The binder, an antibody Fv, covers a patch of short helices and connecting loops on its target, a helix-hairpin-helix DNA-binding motif class 1 domain-containing protein from a marine sediment metagenome. All structures and binding outcomes here are computed predictions, not laboratory measurements.

Target sequence: MSNELERVSGIGPVSATNLNKAGVKTIEEIAVAKPEDLAWIKGIGIISARKIIENANDLLKLEKNIQLVLDSIKENVIK

Starting design: VH: EVKLLESGPGLVAPSESLSITCTISGFSLDYFGVSWIRQPPGKGLEWLGVINPKEEKKFNSLFKSRLSITRDNSKSQVFLEMDSLQTDDTAMYYCAKTKPNGPMDYWGQGTSVTVSS VL: EIVMTQSPKFMSTSIGDRVNITCKATQNIRKYLTWYQQKPGQSPQALIFLASKRFTGVPARFTGSGSGTDFTLTINNVKSEDLADYFCLQSYDIPRTFGSGTKLEIK

Binder residues are marked heavy or light and numbered sequentially along each chain; all other residues belong to the target. Each trial modifies the parent, the best design so far, and substitutions carry forward only where stated.

How does the variant with glutamate in place of heavy Pro53 stack up against the parent?

Result: Far behind in predicted binding. The proline, in CDR-H2, rests against target Trp40. The variant cannot be placed reliably, so its contacts are unknown, but a flexible, charged side chain may be a poor replacement for a rigid ring beside tryptophan.

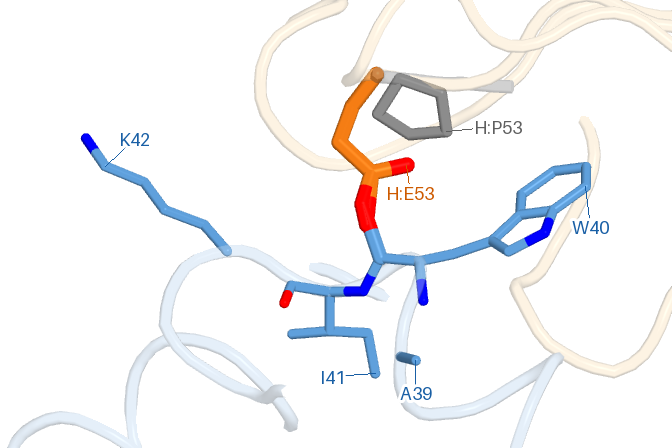
Glutamate in place of heavy Pro53 near target Ala39, Trp40 and Ile41, with the old side chain gray, the new one orange and target residues blue. Dashes in these pictures mark polar contacts in a single prediction; the text counts only contacts that most of the models share.

Do isoleucines in place of heavy Tyr31 and heavy Thr98 represent an improvement?

Result: No, a predicted regression. They keep the old partners, target Lys21 and Ala22 for CDR-H1 and Trp40 for CDR-H3. However, heavy Phe32 loses Gly23 and light Tyr32 stops packing against target Val32, suggesting that the branched side chains disturb the wider fit.

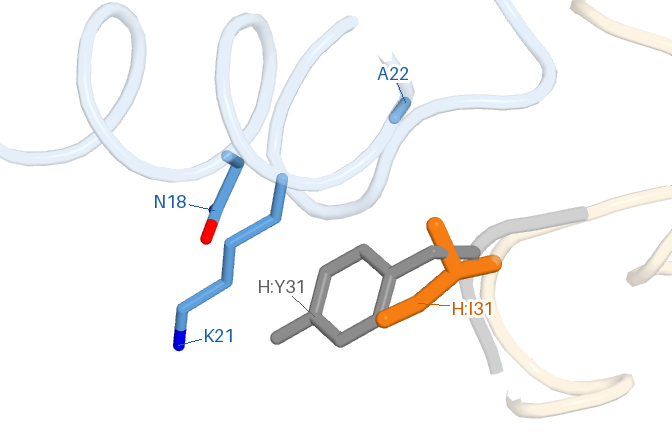
Isoleucine in place of heavy Tyr31, near target Asn18, Lys21 and Ala22.

Do aspartate in place of heavy Tyr31 and tyrosine in place of light Phe49 raise, lower or preserve binding?

Result: They lower predicted binding. The new framework tyrosine adds a hydrogen bond to target Glu29, but the short aspartate hardly reaches Lys21 and Ala22, where the old ring lay. Losing that packing probably outweighs any attraction to the lysine.

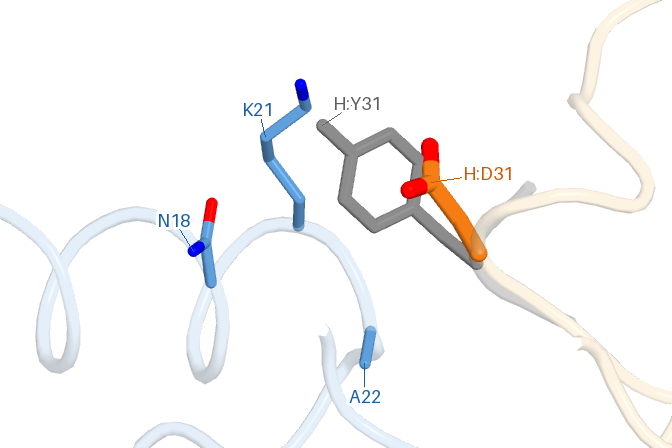
Aspartate in place of heavy Tyr31, near target Asn18, Lys21 and Ala22.

Would swapping the parent for a variant with arginine in place of light Lys31 improve the design?

Result: No, the predicted change is lateral. Either side chain forms a salt bridge from CDR-L1 to target Glu28, so the two positive groups appear interchangeable here.

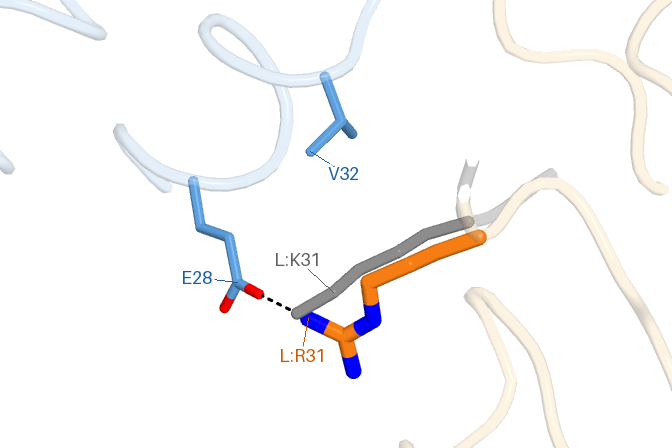
Arginine in place of light Lys31, near target Glu28 and Val32.

Should I expect aspartates in place of heavy Tyr31 and light Tyr92, with leucine in place of heavy Phe32, to leave binding intact or change it?

Result: Expect a change for the worse. The heavy aspartate only grazes target Lys21 and Ala22, while leucine keeps Ala22 but loses the phenylalanine's reach to Lys21 and Gly23. In CDR-L3, aspartate retains the backbone hydrogen bond to Lys34 without the tyrosine's packing. Lost aromatic surface is a likely cause, though no single substitution can be blamed.

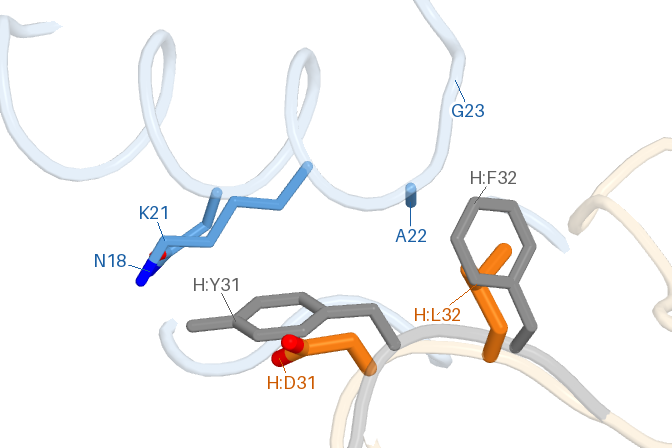
Leucine in place of heavy Phe32 and aspartate in place of heavy Tyr31, near target Lys21, Ala22 and Gly23.

Gain, loss or no change from tyrosine in place of heavy Asn52, isoleucine in place of heavy Thr98 and valine in place of light Tyr92?

Result: A predicted loss. Tyrosine meets target Trp40 as the CDR-H2 asparagine did, but isoleucine loosens the threonine's contact with that ring. Valine keeps only the backbone bond to Lys34. New backbone hydrogen bonds elsewhere, to Asp37 and Lys34, apparently cannot repay the lost packing.

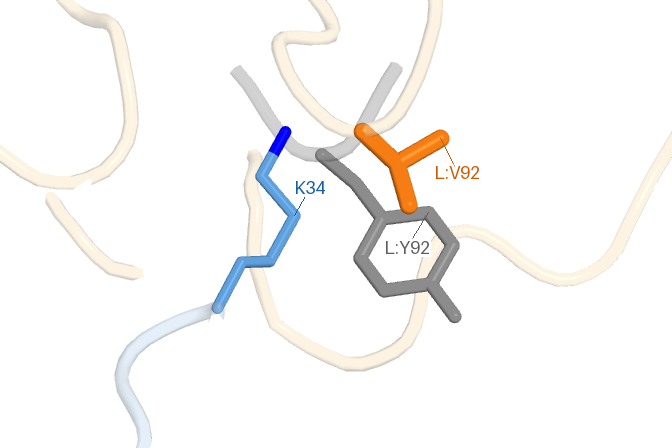
Valine in place of light Tyr92, near target Lys34.

How does arginine in place of light Lys53 compare with the parent?

Result: Roughly level in predicted binding. This CDR-L2 position keeps its salt bridge to target Glu28 and exchanges packing against that residue for a hydrogen bond to Thr26, seemingly an even trade.

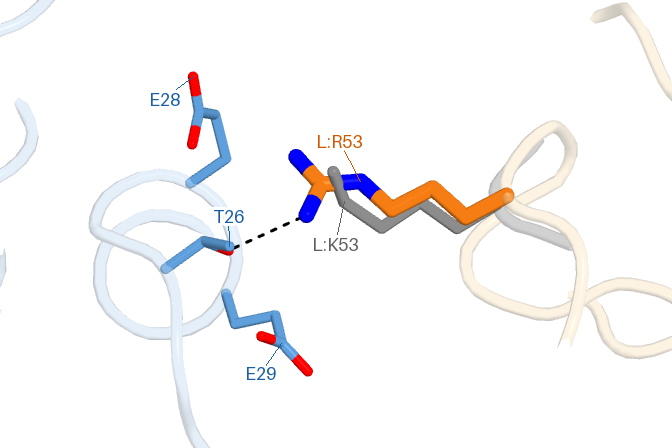
Arginine in place of light Lys53, near target Thr26, Glu28 and Glu29.

Is binding improved by phenylalanine in place of heavy Thr98, leucine in place of heavy Lys99 and asparagine in place of light Lys53?

Result: No, a large regression is predicted. The lysines' salt bridges to target Glu29 and Glu28 disappear; leucine merely brushes Trp40, and asparagine finds no lasting partner. Phenylalanine maintains contact with Trp40, but heavy Pro100 loses it, perhaps because the bulkier ring crowds CDR-H3.

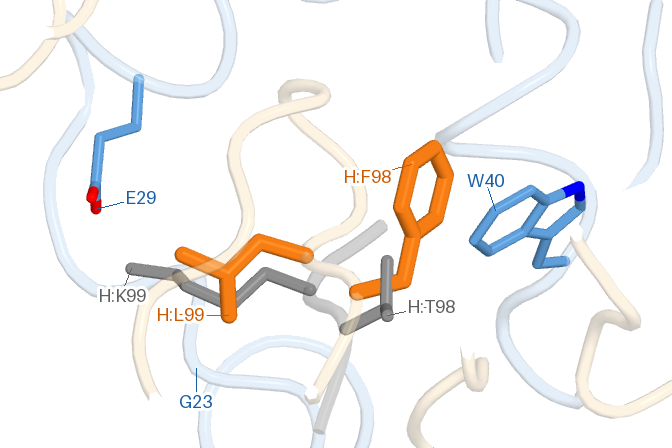
Leucine in place of heavy Lys99 and phenylalanine in place of heavy Thr98, near target Gly23, Glu29 and Trp40.

Do leucine in place of heavy Tyr31 and serine in place of heavy Gly33 raise, lower or preserve binding?

Result: They sharply lower predicted binding. Leucine holds target Lys21 but gives up Ala22. Serine, like glycine, only skims Trp40, while heavy Thr98 loses its contact there. Together these CDR-H1 substitutions seem to loosen both patches.

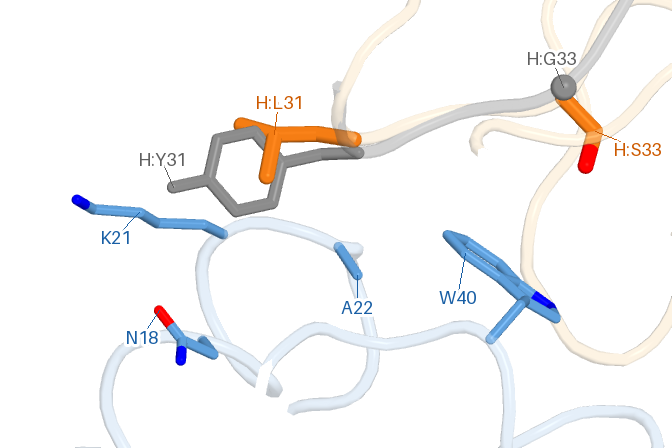
Leucine in place of heavy Tyr31 and serine in place of heavy Gly33, near target Lys21, Ala22 and Trp40.

Would a variant with phenylalanine in place of heavy Lys99 serve better than the parent?

Result: Yes, a predicted improvement, and it becomes the parent. The lysine's salt bridge to target Glu29 gives way to a ring lying against Gly23, and light Lys53 loses its bridge to Glu28. Glycine leaves its backbone accessible to a flat ring, and covering it may be worth more than charge pairs that compete with water.

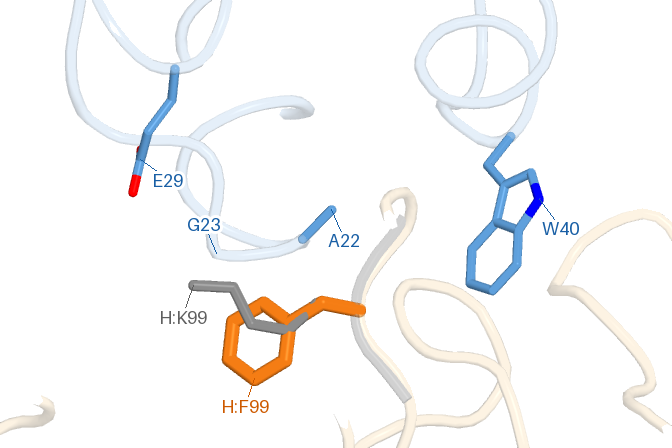
Phenylalanine in place of heavy Lys99, near target Gly23, Glu29 and Trp40.

Should I expect binding to change with leucines in place of heavy Tyr31 and heavy Asn52, plus glycine in place of heavy Asn101?

Result: Yes, expect it to be much worse. In this parent heavy Tyr31 spans target Asn18, Lys21 and Ala22; leucine reaches only Lys21. The other leucine still meets Trp40, but heavy Val50 and heavy Thr98 no longer do. Glycine, like asparagine, scarcely contacts Asp37. Thinner packing probably contributes, as may a more flexible CDR-H3.

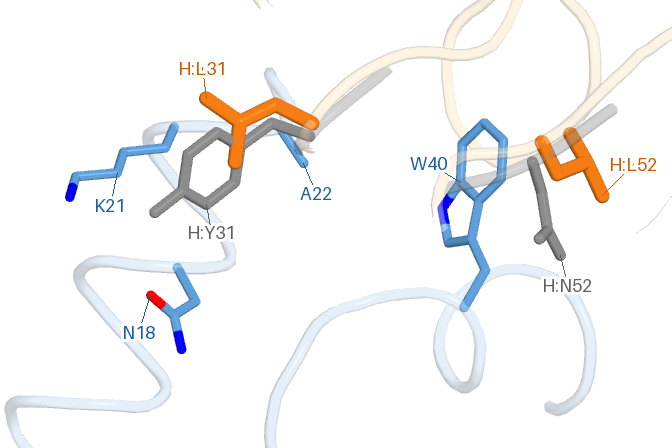
Leucines in place of heavy Tyr31 and heavy Asn52, near target Asn18, Lys21, Ala22 and Trp40.

Gain, loss or no change from serines in place of heavy Lys54 and heavy Thr98?

Result: A large predicted loss. The long CDR-H2 lysine donates hydrogen bonds to the backbone of target Ala39 and Ile44, which serine seems too short to reach. The other serine lacks threonine's methyl group and makes only faint contact with Trp40. Either substitution, or both, could be responsible.

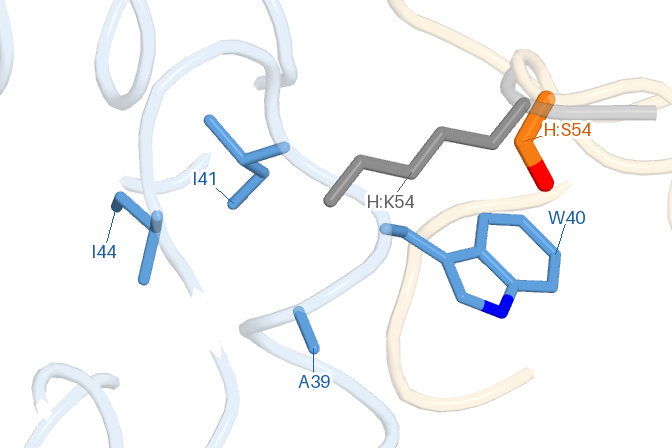
Serine in place of heavy Lys54, near target Ala39, Trp40, Ile41 and Ile44.

How does glutamate in place of heavy Phe32 stack up against the parent?

Result: Far behind in modelled binding. The ring covers target Lys21, Ala22 and Gly23, whereas glutamate retains only Ala22. This lone substitution suggests that the patch prefers a broad nonpolar face to a negative charge, despite its lysine.

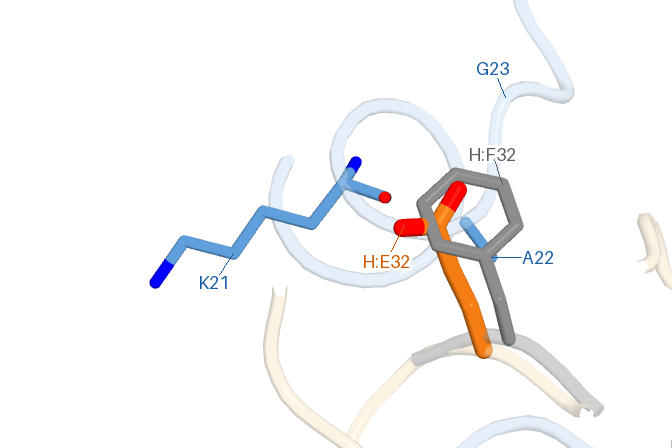
Glutamate in place of heavy Phe32, near target Lys21, Ala22 and Gly23.

Does asparagine in place of heavy Gly33 represent an improvement?

Result: No, a predicted regression. Asparagine presses against target Trp40, which glycine hardly reaches, and heavy Lys58 gains a salt bridge to Asp37. But heavy Tyr31 loses Asn18, heavy Val50 loses Trp40, and heavy Lys54 loses its bond to Ile44. The added bulk may displace better contacts.

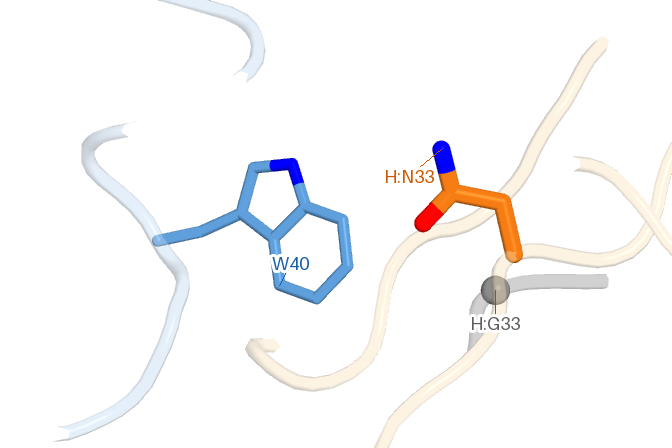
Asparagine in place of heavy Gly33, near target Trp40.

Do lysine in place of heavy Glu56 and phenylalanine in place of light Tyr32 raise, lower or preserve binding?

Result: They raise predicted binding, and both carry forward. Phenylalanine gives up the tyrosine's hydrogen bonds to the backbone of target Val32 and Lys34 and sits loosely there. Neither residue at heavy position 56 steadily contacts the target, though nearby heavy Lys54 gains a bond to the Ile41 backbone. The contacts do not clearly explain the gain.

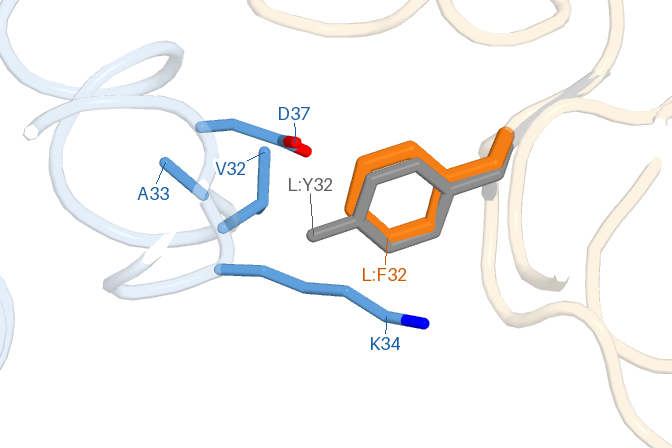
Phenylalanine in place of light Tyr32, near target Val32, Ala33 and Lys34.

Would alanine in place of heavy Pro103, leucine in place of light Lys31 and tyrosine in place of light Arg96 improve on the parent?

Result: Yes, a predicted improvement, and all three carry forward. Light Lys31 has no stable partner in this parent, whereas leucine settles against target Val32, a natural nonpolar match. Heavy position 103 remains without steady contact, and tyrosine drops the arginine's glancing contact with Asp37. Light Phe32 now packs against Ala33, and the backbone of light Ser91 bonds to Lys34. A closer light-chain fit may explain the gain, but the credit cannot be divided.

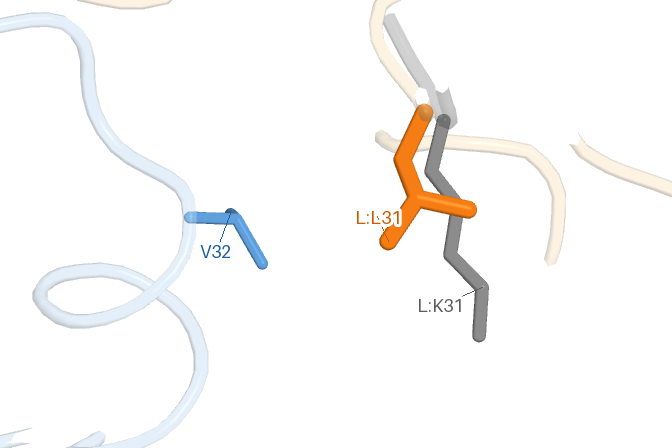
Leucine in place of light Lys31, near target Val32.

Should I expect glutamate in place of light Phe49 to leave binding intact or change it?

Result: Expect it to stay about intact. Phenylalanine only brushes target Glu29 in this parent. Glutamate brings a like charge close, but light Lys53 gains a salt bridge to Glu29, possibly offsetting the repulsion.

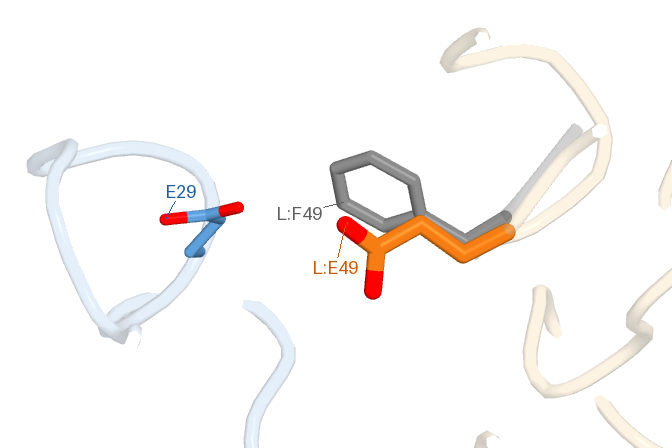
Glutamate in place of light Phe49, near target Glu29.

Gain, loss or no change from tyrosine in place of light Phe49?

Result: Essentially no predicted change. The hydroxyl turns a marginal contact with target Glu29 into a hydrogen bond, which may do little more than replace one with water.

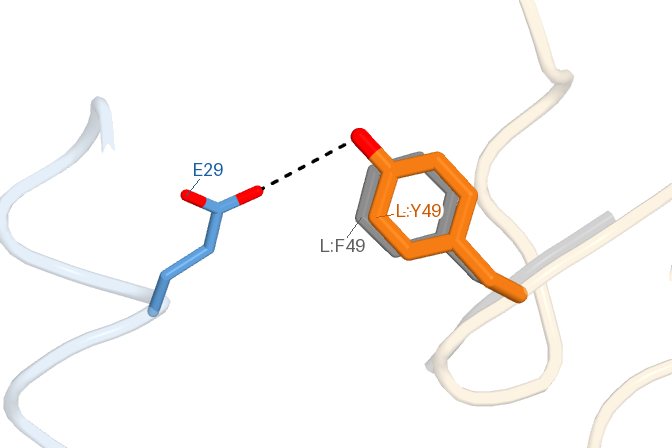
Tyrosine in place of light Phe49, near target Glu29.

The best design overall is the parent from the sixteenth trial, predicted to bind far better than the start. It carries lysine in place of heavy Glu56, phenylalanine in place of heavy Lys99, alanine in place of heavy Pro103, leucine in place of light Lys31, phenylalanine in place of light Tyr32 and tyrosine in place of light Arg96.

Final design: VH: EVKLLESGPGLVAPSESLSITCTISGFSLDYFGVSWIRQPPGKGLEWLGVINPKEKKKFNSLFKSRLSITRDNSKSQVFLEMDSLQTDDTAMYYCAKTFPNGAMDYWGQGTSVTVSS VL: EIVMTQSPKFMSTSIGDRVNITCKATQNIRLFLTWYQQKPGQSPQALIFLASKRFTGVPARFTGSGSGTDFTLTINNVKSEDLADYFCLQSYDIPYTFGSGTKLEIK

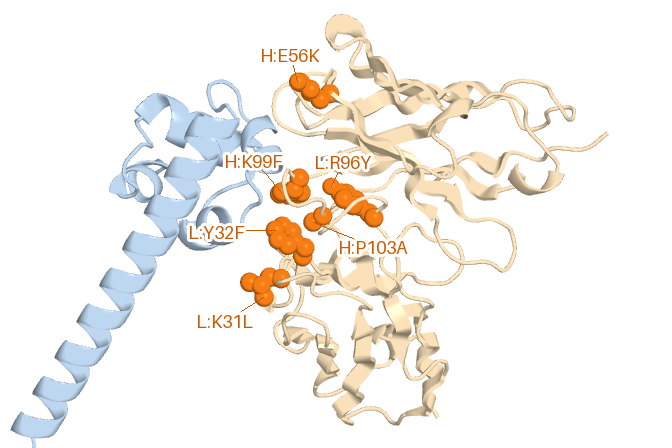
The final complex, target pale blue and binder pale orange, with side chains that differ from the start as orange spheres.

What does this target want from a binder?

The predictions favor aromatic rings at heavy positions 31, 32 and 99, covering target Asn18 and Lys21 through Gly23. Single substitutions support the last two; heavy Tyr31 is only ever changed alongside other residues. Around target Trp40, they favor compact side chains at heavy Val50, heavy Asn52, heavy Pro53, heavy Thr98 and heavy Pro100, with heavy Gly33 leaving room and heavy Lys54 reaching the neighboring target backbone.

Along target Val32 to Lys34, the favored design combines nonpolar light Leu31 and light Phe32 with backbone hydrogen bonds from light Ser91 and light Tyr92, although their individual value is untested. Added hydrogen bonds to target Thr26 or Glu29 bring no clear predicted benefit. The predictions argue against replacing the CDR-H1 rings with acidic or aliphatic residues, enlarging heavy Gly33, or putting glutamate at heavy position 53.